Researcher: The site on our target, acyl-coenzyme A thioesterase 13 from Rhamnaceae, mixes greasy side chains with acidic ones and the backbone of a strand. How can a small helical binder cover the nonpolar surface while satisfying the polar groups?

The target is: MEGQLAREANKRIENVSKGVDGTKLEALAVEGLRVVHAQKGLLRCRFLISNAVSDQRGNWYVGAITTLMDDLAAFATYSSTGLVNATVSLNISYYSTAKIQEEVDIEAKVVAEMGKLTSVVVEVKRTDNGKLIALGRQWMTSIKNQSGQ

The starting minibinder is: DDEDDEDEEEEEEILEEIIELLIEFMELRAEARRAARNGEDTEEVEEAMEEIHEELPELMERLEQ

In silico complex, binder last:
Amino acid sequence: MEGQLAREANKRIENVSKGVDGTKLEALAVEGLRVVHAQKGLLRCRFLISNAVSDQRGNWYVGAITTLMDDLAAFATYSSTGLVNATVSLNISYYSTAKIQEEVDIEAKVVAEMGKLTSVVVEVKRTDNGKLIALGRQWMTSIKNQSGQ
Amino acid sequence: DDEDDEDEEEEEEILEEIIELLIEFMELRAEARRAARNGEDTEEVEEAMEEIHEELPELMERLEQ
């Protein structure tokens, strides 16, 4: 009974997102994302800024930039460590903005590994002129799995 | 078997597979954050993430060749 109620609540949240809600926003938020290079500890993407991640004036939401940078850093870390990870700290400096239908290049690069901690730098630049939009520095930690690793 | 054409097609296919894994990874991370906020178990989501890692190294090696 209680598990059924929790599933119904989660389903309502998901349904609102898929038609009139925020859960489908996550799928739409990555529309226009492409991988242009990948190797262990390095991920380069190109992203076409869509309506789903832009405000009413057409500016790319800061929260959307932050979420994307965090996720790409986690993927780059995962490609290097092979371990599920979580963000321990996230420091982002924002230098400029970008608008709907503009493209950006995003590079997430592991720059150090220390025990279960991994340091990642993420750089967001405009594709057309290389202007810096945001620079992030993150520490990621591996999450213990069932094997105790 | 024209290697130049096949190399470009293979790289595009590999990159498409990697973006699919990346999207799945991002969805799983969002689900894990939601489950953790609700005090729910994240083990199933974390296991799905581990399956992504089993596929990713081979794709990256193929991309480098």

Modeller: All the structures and effects here are computed, so real binding may differ. Each mutant is compared with the parent sequence, the best design up to that point.

Researcher: What does changing the binder's leucine 15 to phenylalanine do?

Modeller: The predicted effect is strongly negative. In the first helix, Leu15 rests on target Val35. The ring also reaches target Val36 and His37, but the pose shifts, and binder Ile52 and His53 lose interactions with target Tyr78. Extra bulk here seems to disturb the other helix.

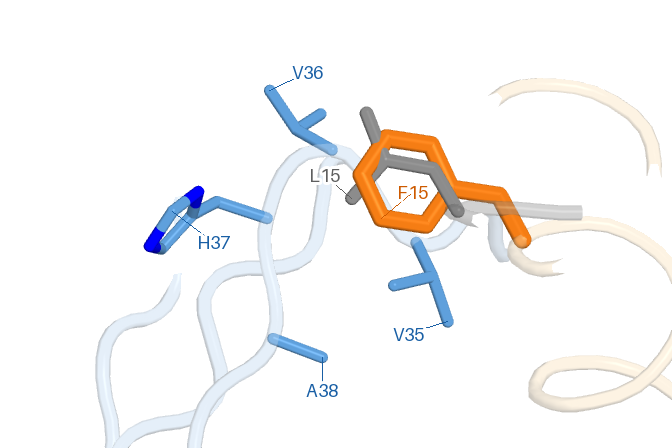
Leucine 15 to phenylalanine near target Val35, Val36 and His37, with the old side chain gray, the new one orange and target residues blue. Each close-up shows one of several predicted models, with close polar atoms joined by dashes; the text follows the consensus of the predictions, so the two can differ.

Researcher: What about phenylalanine 25 to glutamate with alanine 30 to proline?

Modeller: The predicted effect is very negative, and the binder cannot be placed reliably. Its Phe25 covered target Ala74, Phe75 and Tyr78, while its Ala30 only grazed target Glu26. Burying a charge and putting proline in a helix could each be responsible.

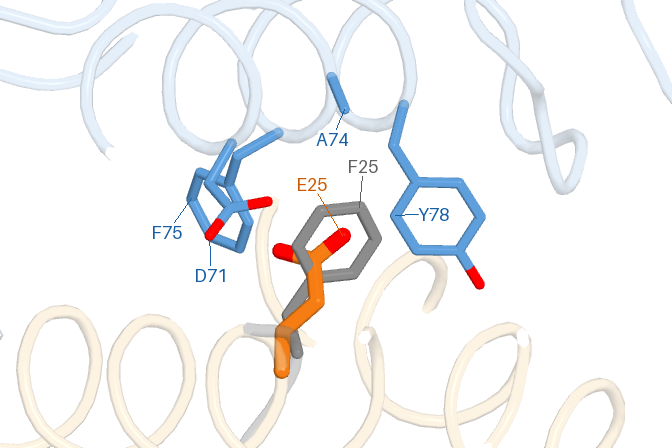
Phenylalanine 25 to glutamate, overlaid on the parent's pose beside target Ala74, Phe75 and Tyr78.

Researcher: And isoleucine 19 to glutamate with glutamate 46 to phenylalanine?

Modeller: Together their predicted effect is positive, and both are kept. Binder Ile19 lay against target Leu33, Arg34 and Val35; glutamate gives up Leu33 but hydrogen-bonds to Val35's backbone. In the second helix, Phe46 settles on nonpolar target Val84 and Ile143, which glutamate hardly reached. Either replacement could carry the gain.

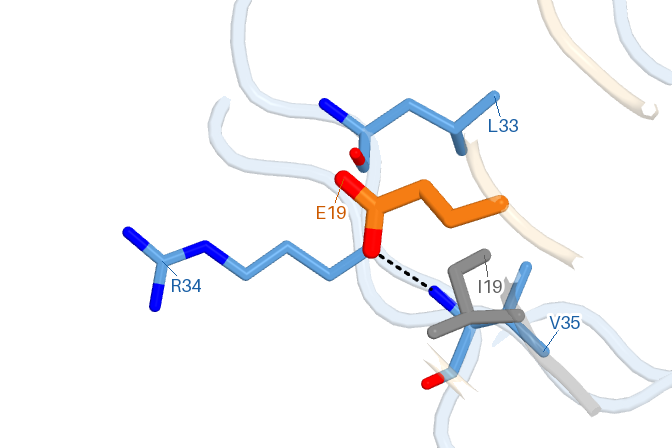
Isoleucine 19 to glutamate beside target Leu33, Arg34 and Val35.

Researcher: Suppose glutamate 19 then goes to threonine.

Modeller: The predicted effect is positive, making this the parent sequence. Threonine keeps the backbone hydrogen bond and the contact with target Arg34, while binder Leu15, Ile18 and Leu22 now close around target Val35. The shorter polar side chain probably lets those neighbours fit better.

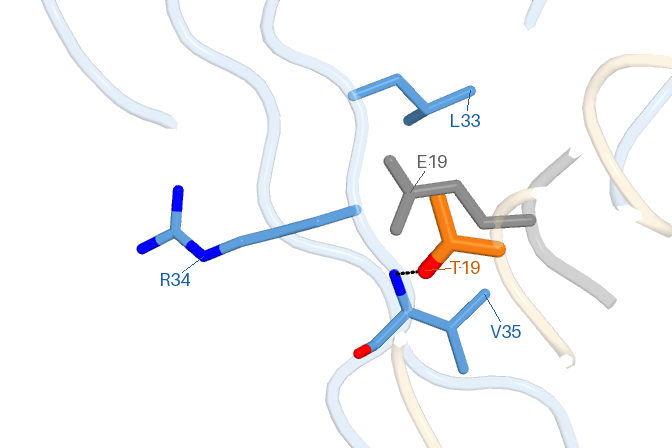
Glutamate 19 to threonine beside target Leu33, Arg34 and Val35.

Researcher: How do leucine 22 to isoleucine and leucine 56 to isoleucine fare together?

Modeller: They have a large negative predicted effect. Binder Leu22 sits among target Leu33, Val35, Leu43, Leu72 and Phe75; isoleucine misses Leu33 and Leu72. Binder position 56 keeps target Phe75 but trades Ser79 for Tyr78. Branching nearer the backbone may spoil the fit at either position.

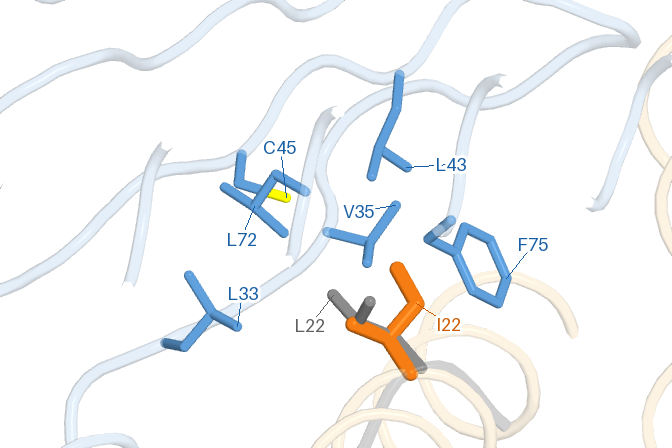
Leucine 22 to isoleucine among target Leu33, Val35, Leu43, Leu72 and Phe75.

Researcher: What about leucine 22 to lysine plus isoleucine 23 to methionine?

Modeller: The predicted effect is sharply negative, with no dependable binding pose. Lysine would bring a charge into Leu22's oily pocket, which seems the likelier cause, although the replacement of Ile23, beside target Val30, may contribute.

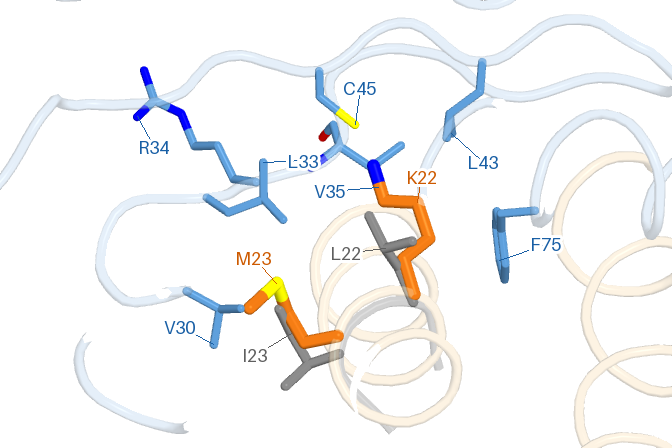
Leucine 22 to lysine and isoleucine 23 to methionine, overlaid on the parent's pose near target Val30, Leu33, Val35 and Phe75.

Researcher: And leucine 56 to methionine with methionine 60 to serine?

Modeller: For this pair the predicted effect is strongly negative. Met56 retains target Phe75 but loses Ser79. Binder Met60 stretched across target Ala38, Gln39, Lys40 and Ser79, whereas serine merely brushes Ala38 and Gln39. Thinner packing plausibly explains it, though the replacements' shares are unclear.

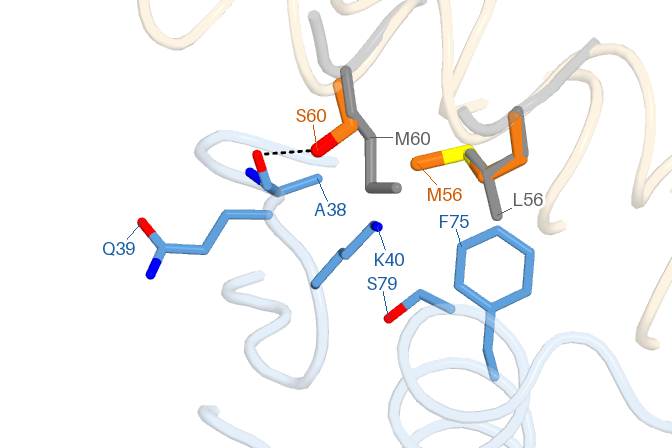
Methionine 60 to serine and leucine 56 to methionine near target Ala38, Gln39, Lys40, Phe75 and Ser79.

Researcher: What does leucine 56 to valine do alone?

Modeller: Its predicted effect is negative. Valine touches target Phe75 but falls short of Ser79. Binder Met60 also loses target Lys40, and binder Arg34 its salt bridge to target Glu26. Leucine's reach appears useful here.

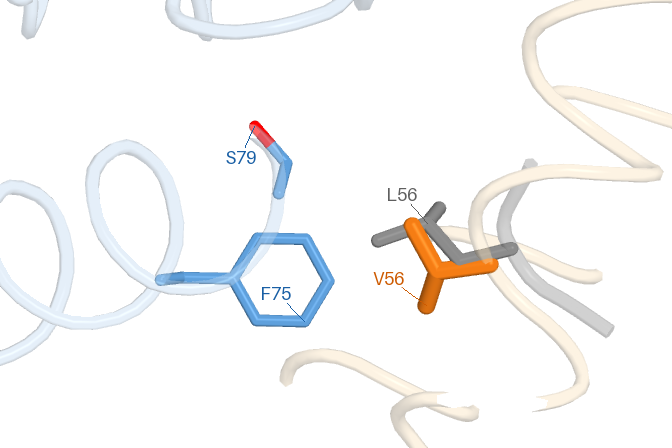
Leucine 56 to valine beside target Phe75 and Ser79.

Researcher: What if threonine 19 goes back to isoleucine?

Modeller: The predicted effect comes out negative. Isoleucine lies along target Leu33, Arg34 and Val35, but cannot make the backbone hydrogen bond, and binder Leu22 loses Leu33 and Val35. Threonine's hydroxyl seems worth more than the added nonpolar surface.

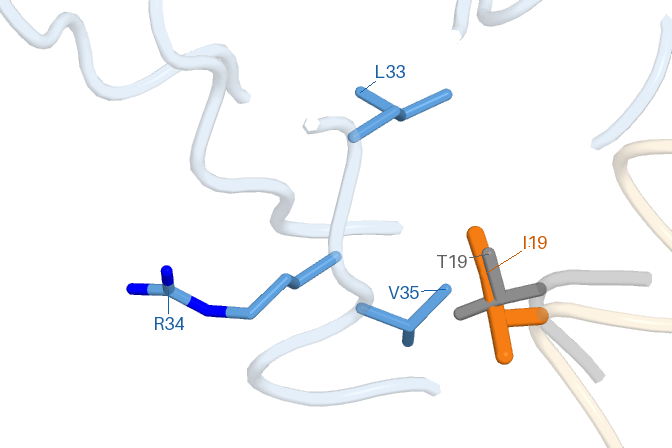
Threonine 19 to isoleucine beside target Leu33, Arg34 and Val35.

Researcher: How about isoleucine 23 to phenylalanine?

Modeller: The predicted effect is neutral, so isoleucine stays. The ring keeps target Val30 and adds Leu33, but binder Met26 loses Leu33 and binder Leu22 loses target Leu43. Gains and losses may simply cancel.

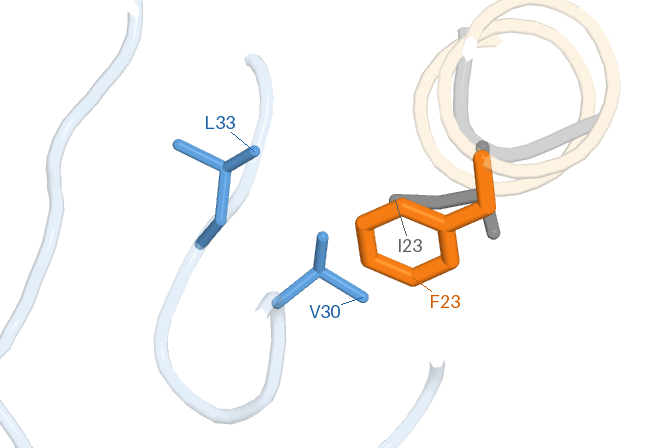
Isoleucine 23 to phenylalanine beside target Val30 and Leu33.

Researcher: And leucine 22 to histidine?

Modeller: This mutant's predicted effect is heavily negative, and its placement is uncertain. A polar, rigid ring presumably suits the hydrophobic pocket around target Leu33, Leu72 and Phe75 poorly. Here the loss traces to position 22 alone.

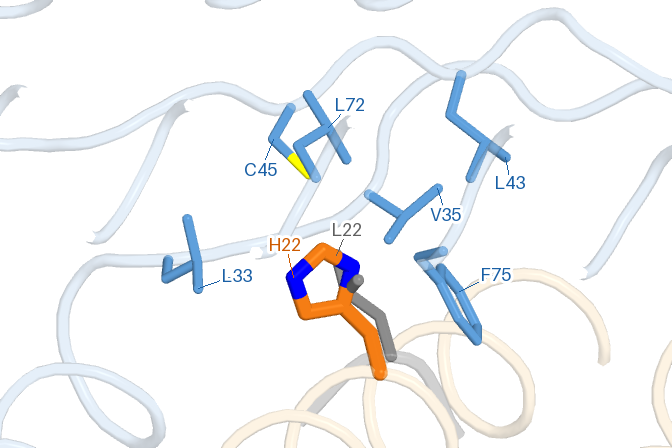
Leucine 22 to histidine among target Leu33, Val35, Leu43, Leu72 and Phe75.

Researcher: What happens with threonine 19 to glycine?

Modeller: The predicted effect is negative. Glycine scarcely meets target Val35, losing both the hydrogen bond and the contact with target Arg34. That fits a role for threonine's hydroxyl, though glycine may also loosen the helix.

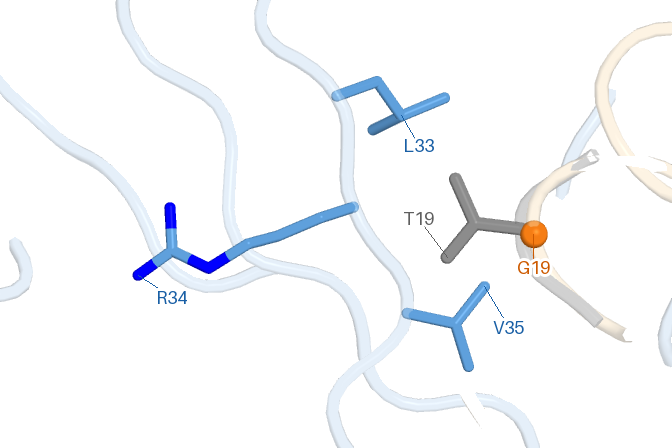
Threonine 19 to glycine beside target Leu33, Arg34 and Val35.

Researcher: What about methionine 26 to lysine?

Modeller: The predicted effect is negligible, and methionine remains. Binder Met26 touches target Val30, Leu33 and Asp71. Lysine drops Leu33 but forms salt bridges with target Glu26 and Asp71, while binder Arg34 loses its own to Glu26. The acids probably accommodate the charge without any net benefit.

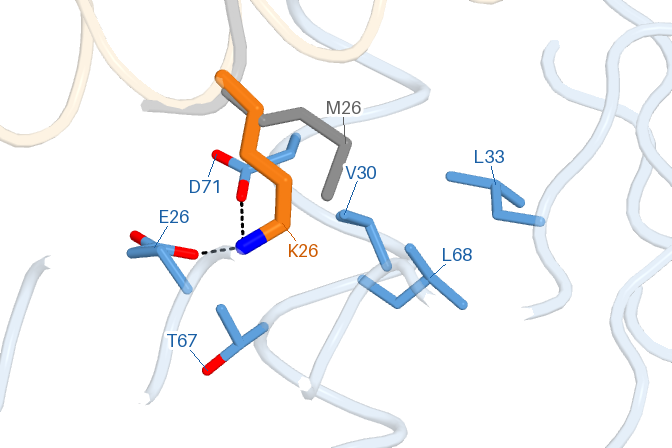
Methionine 26 to lysine near target Glu26, Val30, Leu33 and Asp71.

Researcher: And methionine 49 to phenylalanine?

Modeller: Here the predicted effect is positive, and the mutant becomes the parent sequence. Like methionine, Phe49 leans on target Val84. A backbone hydrogen bond to target Tyr78 appears, and binder Phe46 gains target Asn145. The rigid ring may seat this stretch of helix better.

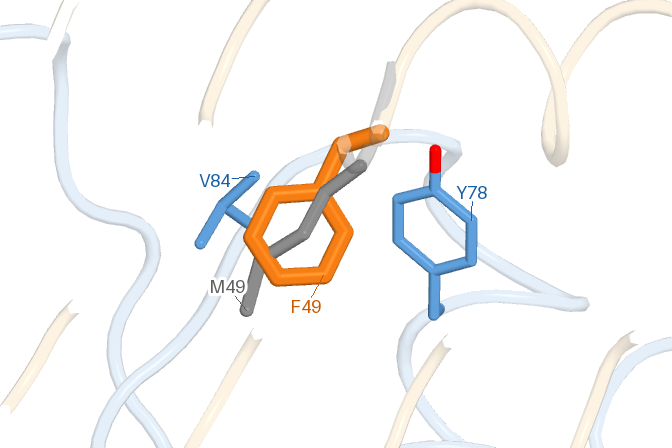
Methionine 49 to phenylalanine beside target Tyr78 and Val84.

Researcher: What does arginine 33 to lysine do?

Modeller: Its predicted effect is neutral, so arginine is retained. In this parent, binder Arg33 only skims target Asp70 and Asp71. Lysine forms a salt bridge with Asp70, but exposed ion pairs compete with water and may add little.

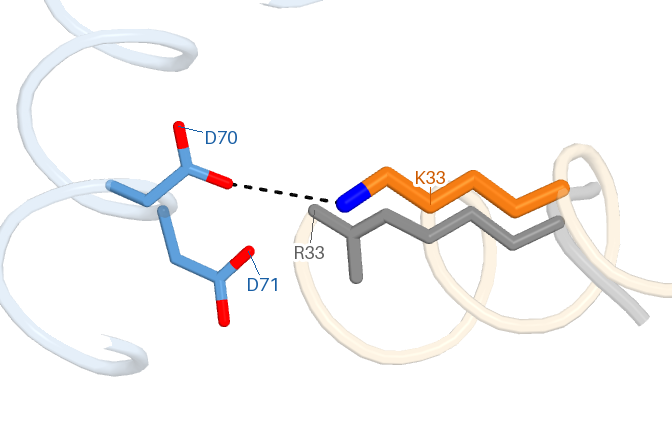
Arginine 33 to lysine beside target Asp70 and Asp71.

Researcher: And methionine 26 to isoleucine?

Modeller: The predicted effect is essentially nil, leaving the parent unchanged. Isoleucine holds target Val30 and Asp71 but releases Leu33. As with lysine, that contact seems dispensable.

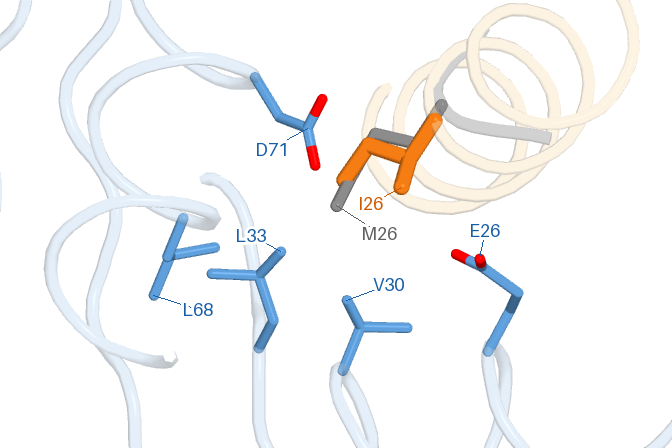
Methionine 26 to isoleucine near target Val30, Leu33 and Asp71.

Researcher: Which design is best overall?

Modeller: The one combining isoleucine 19 to threonine, glutamate 46 to phenylalanine and methionine 49 to phenylalanine. Relative to the start, the predicted effect is strongly positive, and the interface is modelled with confidence.

Its sequence is: DDEDDEDEEEEEEILEEITELLIEFMELRAEARRAARNGEDTEEVFEAFEEIHEELPELMERLEQ

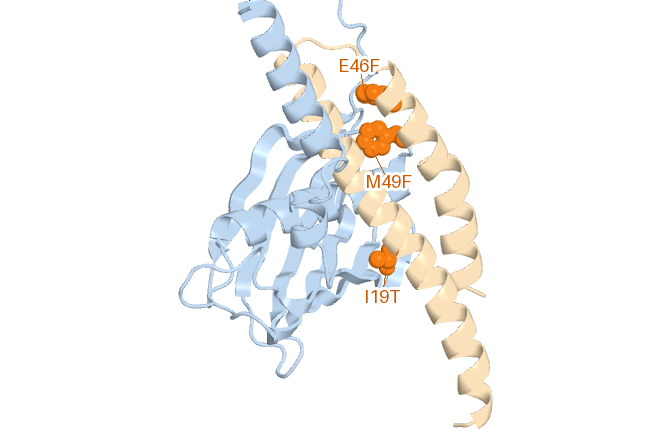
The final complex, with the target pale blue, the binder pale orange and side chains that differ from the start as orange spheres.

Researcher: So what does this target want from a binder?

Modeller: The predictions favor a closely fitted nonpolar core: binder Leu22 in the pocket by target Leu72 and Phe75, Phe25 across target Phe75 and Tyr78, and Leu56 and Met60 reaching target Ser79. They favor a small hydrogen-bonding side chain, threonine, at binder position 19 against target Val35's backbone, and aromatic rings at binder positions 46 and 49 over target Val84. The support for Phe25, Phe46 and Met60 comes only from paired replacements. Binder Arg29 pairs with target Asp70 and Asp71, although its importance is untested.

Binder positions 23, 26 and 33 tolerate the replacements tried, and new salt bridges there bring no predicted gain. The predictions argue against a bulky ring at binder position 15, polar or charged groups at 22, glycine or isoleucine at 19, and shortening the side chain at 56.